Designing a minibinder against a DUF38 domain-containing protein

The target is a DUF38 domain-containing protein from Caenorhabditis remanei.

Target sequence: MESKASKNQSKGTKPPSTESVVVLQQVPIKPLTKPLTYPSMVSVVEFISFGRRKQLYAKCPTIRKLEERLPYHLERMEIQTIGPGYIILRFENVSIGYFGSNNESDGKIAMWCSGKRVKRSTGLSLYEATEKFALYNLSRPGTTIKTLETKFTPKCILNCIPLTIENYVVDCNEWDEWIIRTTRPVKTLQTDFIIRHDTIKYAKHVTVTRPAHLPIRIHTDILSEWNCESITIERKLTHMEVLDYCRRVSKRTDRLIGSVFKSKLGGYSTELFEMLSRELNARKITLKIFGGGLLQFATIHINESTELVIS

Starting binder sequence: MTEEEKKKLAKEKIEKLEEEYVKRIREIYDESDDDDTKKMIDEAFDEYYKEHKQIMYDILTEN

This is the structural model for those sequences.
Amino acid sequence: MESKASKNQSKGTKPPSTESVVVLQQVPIKPLTKPLTYPSMVSVVEFISFGRRKQLYAKCPTIRKLEERLPYHLERMEIQTIGPGYIILRFENVSIGYFGSNNESDGKIAMWCSGKRVKRSTGLSLYEATEKFALYNLSRPGTTIKTLETKFTPKCILNCIPLTIENYVVDCNEWDEWIIRTTRPVKTLQTDFIIRHDTIKYAKHVTVTRPAHLPIRIHTDILSEWNCESITIERKLTHMEVLDYCRRVSKRTDRLIGSVFKSKLGGYSTELFEMLSRELNARKITLKIFGGGLLQFATIHINESTELVIS
Amino acid sequence: MTEEEKKKLAKEKIEKLEEEYVKRIREIYDESDDDDTKKMIDEAFDEYYKEHKQIMYDILTEN
């Protein structure tokens, strides 16, 4: 957390100044019967939780040089931002809030772990403090994030590094300005909005969710440009929306073979099939039943590279 | 409205909403020093996101 060595990137993480007041863990520790070997110590330090790693760094000076070089493997990270005034970063159960003006050297940090808050002044602007903290923890080669959830991402993080993410949840996104670049295609991506961005375009499995109180605007032109293995739209589409999507996709020569587009339909699937057959020479409907009850999907083959699943 | 006009209007309304919530969250942070300040701040963030999405919905559906 804190800065012990003022010359090092602290330490906004470097916790000699903050480490002793942060209670990051409840797990009992059994004494070891034998000293850990260096390879065993590397495995332990690299794969324990973010909070325990920071606590270990603070309490064990002899491992600090090792810890500083090892990647993180975060189970969950969250980013929340409200304009220029507030940024909250969550690393598993550790929350770090940055408050201040972008233009002033009076940025303040509050850290919460297990309900406890520690306050510090950084002497840095909000973006400087956030950027330094993010670089210190996330730029380590080999760092991975299993699940990232973002509600607007500040530019100091967007421009900082591409991230390695398995599952990406993008919330409160309305324009392409808020999407993090990734080192490789994410396995799953969930988004409220349909926008142009390579991170979404090349994600393996994309779900477009329905906001609890808002409809999702359907941009079939953007959807048809995505190159995902599967796309799921969690709302009903009209026949014309589906037809327009299928028409645009049928003109592509670069789609991944076996791609699946799933949505609900606001009308009868037989009418849609008749439209697709006439307009696009679409092939047979396949009926599927899921679970112990009757849940039906109509499967329609647009061409050899695209399968439409309607429920 | 054009897409650029919608973005401009959205930016203007959202900047005002941001100023309101930044002020509110700072008051929570400054006035409360107890262990549940995080919960209060998280609730304010959730309210902000709901209002933000409502502004976007209103602008995008006006045409």

Every structure and binding outcome here is computed rather than measured.

Round 1 makes the replacement K38E in the binder's second helix. K38 rests against target W112, with its positive charge close to that of target R90. Owing to K38E, the complex is predicted to strengthen greatly. E38 stays against W112 and hydrogen bonds to target S95 and the backbone of G115, while several contacts shift elsewhere. Removing the repulsion and adding polar partners probably both help. This design becomes the current lead.

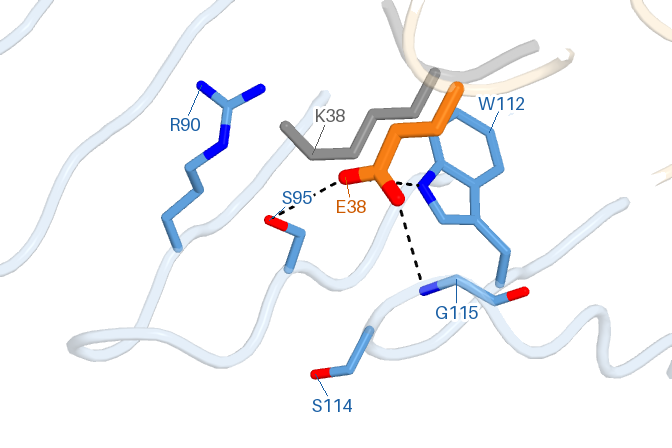
K38E is shown with the old side chain in gray, the new one in orange, and target R90, S95, W112 and G115 in blue. Throughout, dashed lines are the polar contacts of just the one model drawn; the text counts only contacts that most of the models share.

Round 2 tries T37E+T61Q, both in the second helix. T37 hydrogen bonds to target R117, and T61 touches target P215. Following these replacements, the modelled complex shows improved binding. E37 forms salt bridges with target R117 and K119 and a hydrogen bond to W112, while Q61 still touches P215. An acid facing basic side chains is the likelier source of the gain, but neither replacement is tested alone. Both join K38E in the current lead.

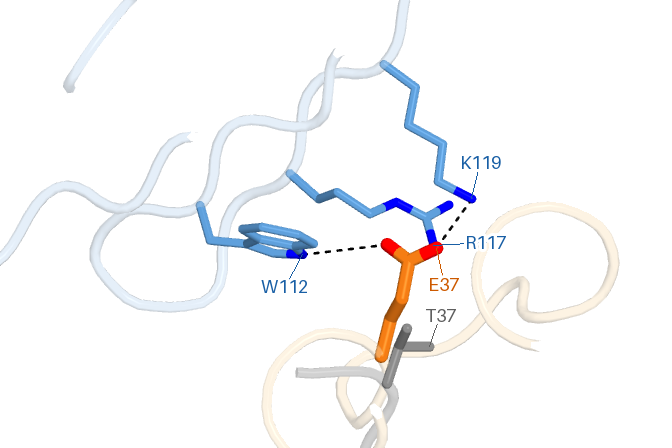
T37E is shown with target W112, R117 and K119.

Round 3 tests K7R in the first helix, where K7 lies against target W175. Predicted binding after K7R is on par with that of the current lead. R7 meets the same tryptophan, suggesting that either long, basic side chain can cover the ring. The lead keeps K7.

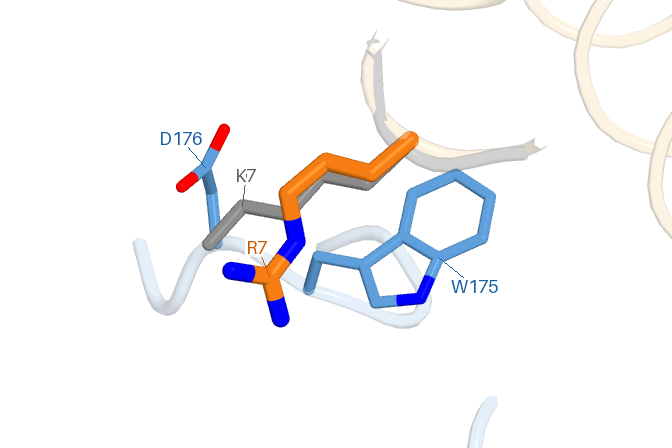
K7R is shown with target W175 and D176.

Round 4 introduces D42P in the second helix, where D42 forms a salt bridge with target R90. Owing to D42P, the complex is expected to weaken. P42 finds no lasting partner, and binder E38, one turn away, loses its hold on target S95 and W112. Proline lacks both the charge and the backbone hydrogen that a helix uses, so it may distort this stretch as well as remove the bridge. D42 stays.

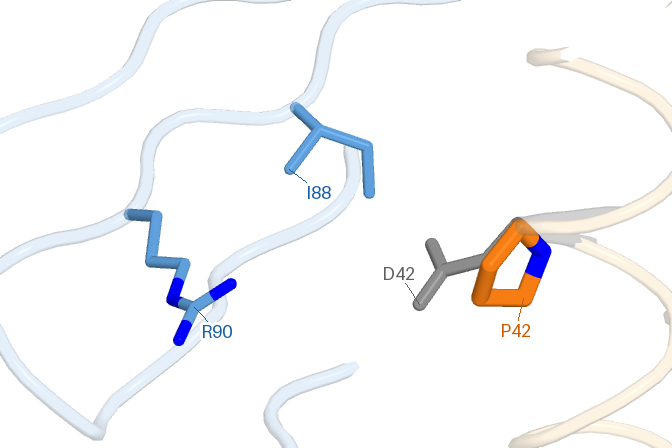
D42P is shown with target I88 and R90.

Round 5 makes Y49F in the second helix. Y49 sits against target K151, F152 and D171 and hydrogen bonds to D171. Following Y49F, the complex shows essentially unchanged binding in the prediction. F49 keeps those neighbors without the hydrogen bond, which suggests that the hydroxyl adds little. The lead retains Y49.

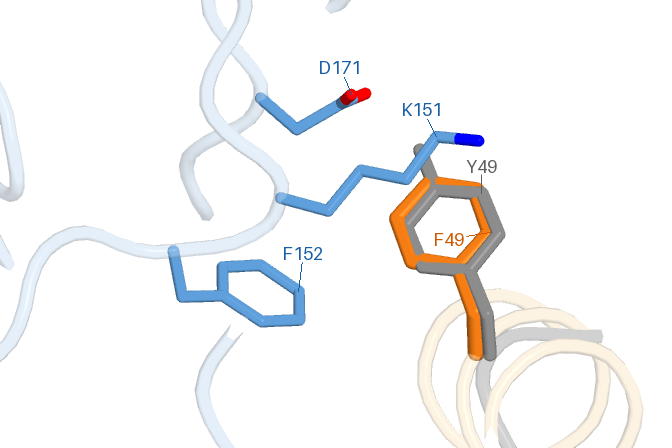
Y49F is shown with target K151, F152 and D171.

Round 6 combines Y29D+F45Y. Y29, in the first helix, lies among target F99, K108, A110 and K119 and hydrogen bonds to the backbone of I109. F45, in the second, contacts target Q80, I82 and K151. Computed binding after this pair is worse than that of the current lead. D29 forms salt bridges with target R117 and K119 but gives up K108, I109 and A110, and binder E37 loses its hydrogen bond to target W112. Y45 keeps the old contacts and adds hydrogen bonds to the target backbone at T81 and K151. The new polar contacts may not repay the loss of the ring at position 29, although the two effects cannot be separated. Neither replacement is kept.

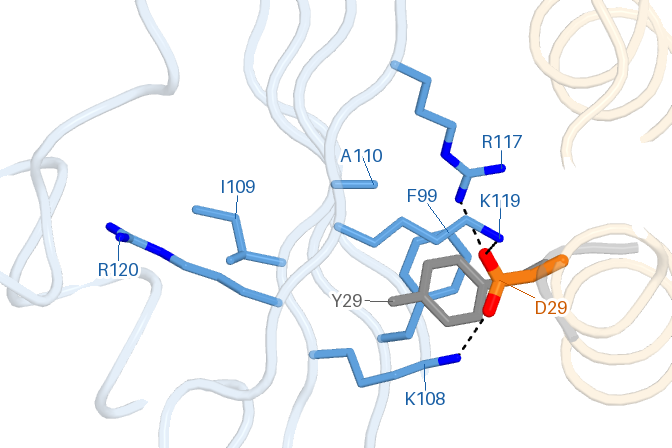
Y29D is shown with target F99, K108, I109, A110, R117 and K119.

Round 7 tries M56D+Q61F toward the end of the second helix. M56 touches target N173 and W175, and Q61 touches target P215. With M56D+Q61F, the complex is predicted to hold about as before. D56 hydrogen bonds to N173 but leaves W175, which binder I59 now contacts, while F61 spreads across target P215, I216 and R217. Gains and losses may cancel, or both positions may simply be tolerant. The current lead is unchanged.

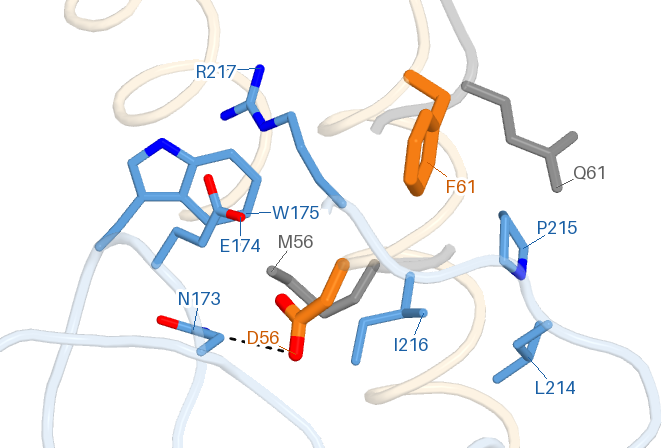
M56D+Q61F is shown with target N173, W175, P215, I216 and R217.

Round 8 pairs D30P+F45N. D30, in the first helix, only grazes target K108, while F45 lies against target Q80, I82 and K151. Following these replacements, the modelled complex shows severely impaired binding. The backbone of P30 hydrogen bonds to target K119, and N45 hydrogen bonds to Q80 and still touches I82 but loses K151. Binder I41 also parts from target F99, and binder E37 loses its hydrogen bond to target W112. A helix strained by proline, the loss of a large nonpolar ring, or both could be responsible. The pair is discarded.

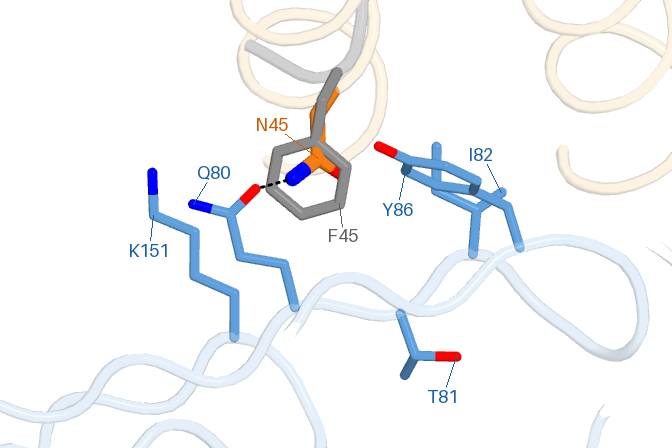
F45N is shown with target Q80, T81, I82, Y86 and K151.

Round 9 places D33G in the loop between the binder's helices, where D33 makes only marginal contact with target R117. Binding after D33G is expected to be level with that of the current lead. G33 hydrogen bonds to R117 through its backbone. The acid seems dispensable, perhaps because binder E37 already pairs with that arginine. The lead keeps D33.

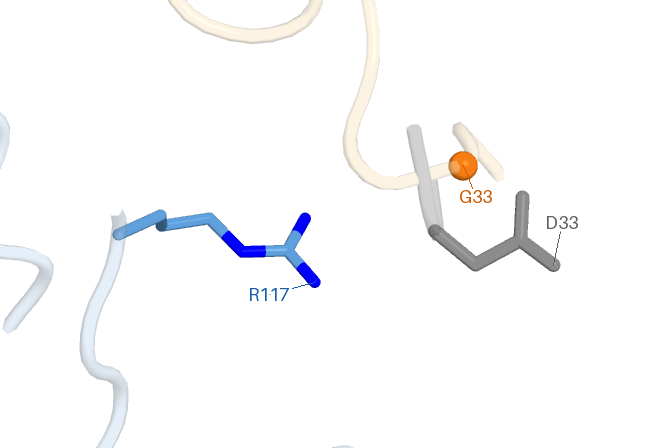
D33G is shown with target R117.

Round 10 tests M56I, changing the methionine beside target N173 and W175. With M56I, the predicted complex stays about as stable as before. I56 keeps both neighbors and reaches target F193, and binder L60 gains contact with target I216. Extra nonpolar contact here apparently buys little, and M56 remains.

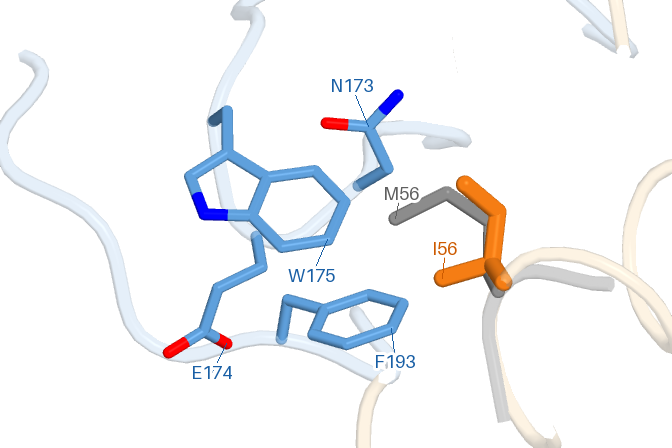
M56I is shown with target N173, W175 and F193.

Round 11 makes E18Q in the first helix, where E18 rests on target I82 and G83. Following E18Q, the complex shows much the same computed binding. Q18 touches the same residues, so this contact probably depends more on shape than on charge. The replacement is not carried forward.

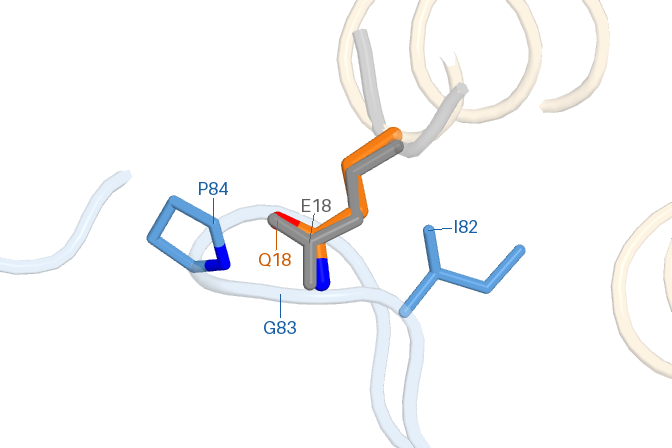
E18Q is shown with target I82, G83 and P84.

Round 12 introduces Y48L in the second helix, where Y48 leans on target I82. Predicted binding after Y48L is far worse than that of the current lead. L48 still touches I82, and binder E18 loses contact with target G83, a change too small to explain such a drop. The larger ring may support the way the helices sit around I82, but that is conjecture. Y48 stays.

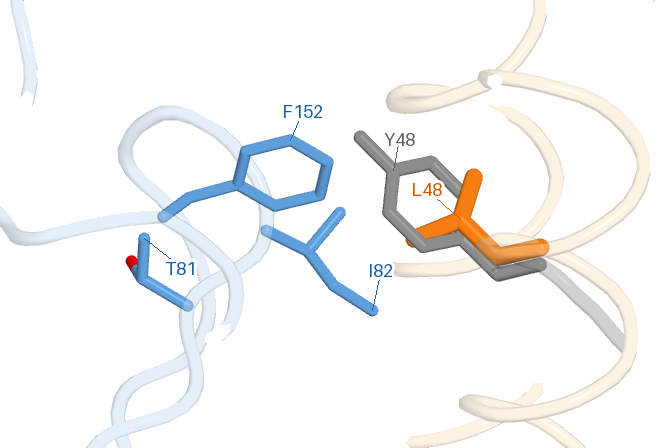
Y48L is shown with target T81, I82 and F152.

Round 13 combines R26Y+S32I. R26, in the first helix, just brushes target G100, and S32, in the loop, hydrogen bonds through its backbone to target R117. With R26Y+S32I, the complex is expected to hold much as it did. Y26 lies against target G85 and F99 and hydrogen bonds to the backbones of G85 and G100, while I32 preserves the backbone bond to R117. Binder I41 loses F99, so the new contacts may partly replace an old one. The lead takes neither replacement.

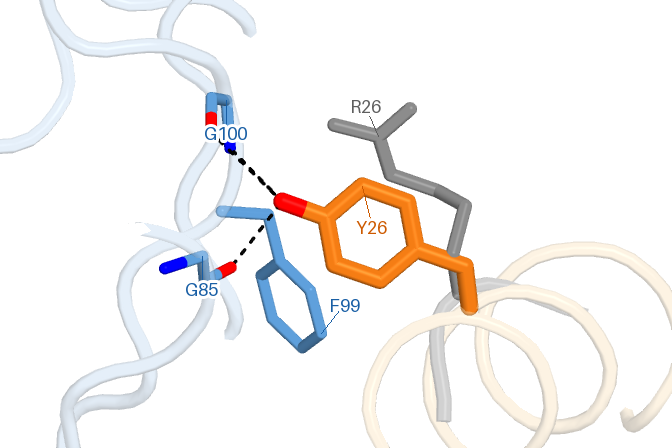
R26Y is shown with target G85, F99 and G100.

Round 14 tries D46E in the second helix, where D46 scarcely reaches target K151. Following D46E, the modelled complex shows no clear change in binding. The longer E46 forms a salt bridge with K151. Such a bridge may gain little once the cost of shedding water and ordering flexible side chains is paid. D46 is retained.

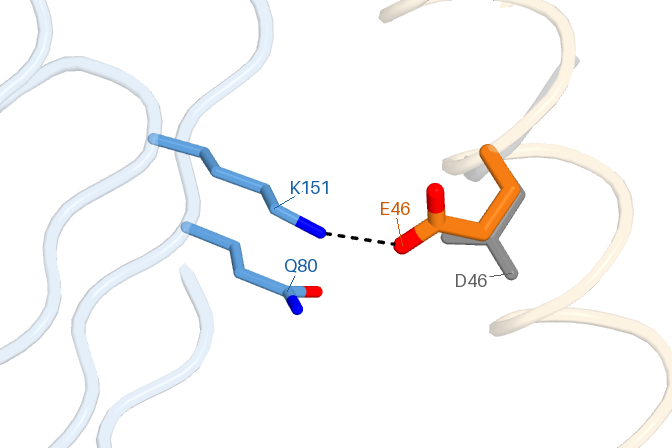
D46E is shown with target Q80 and K151.

The best design overall is the lead from round 2, carrying T37E+K38E+T61Q. It is predicted to bind far better than the starting design, and its interface is modelled with confidence.

Final binder sequence: MTEEEKKKLAKEKIEKLEEEYVKRIREIYDESDDDDEEKMIDEAFDEYYKEHKQIMYDILQEN

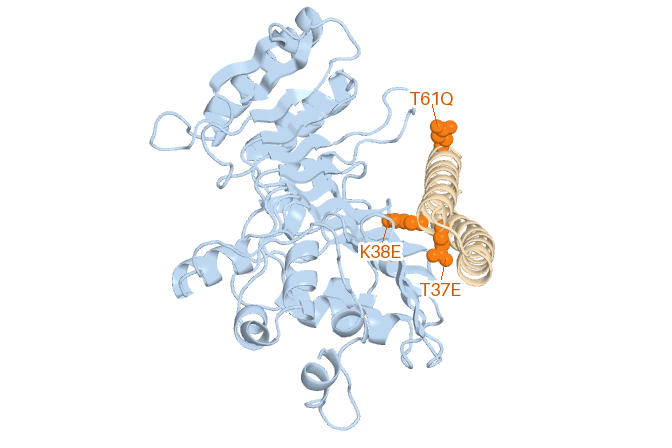
The whole final complex is shown with the target in pale blue, the binder in pale orange, and the side chains of T37E+K38E+T61Q as orange spheres.

Against this target, the predictions favor acidic side chains early in the binder's second helix. The clearest case is E38, which replaces a positive charge near target R90 and bonds to target S95. Binder D42 pairs with R90, and binder E37, tested only alongside Q61, pairs with target R117 and K119. The predictions also favor keeping the binder's aromatic residues: Y48 against target I82 and, on less direct evidence from paired replacements, F45 beside I82 and Y29 against target F99 and A110. At binder position 49, either tyrosine or phenylalanine serves.

Binder positions 7, 18, 26, 32, 33, 46, 56 and 61 tolerate the alternatives tried, and added contacts there bring no clear predicted gain. The choices to avoid are lysine at 38, proline within the helices, leucine at 48 and, probably, small polar side chains in place of the rings at 29 and 45.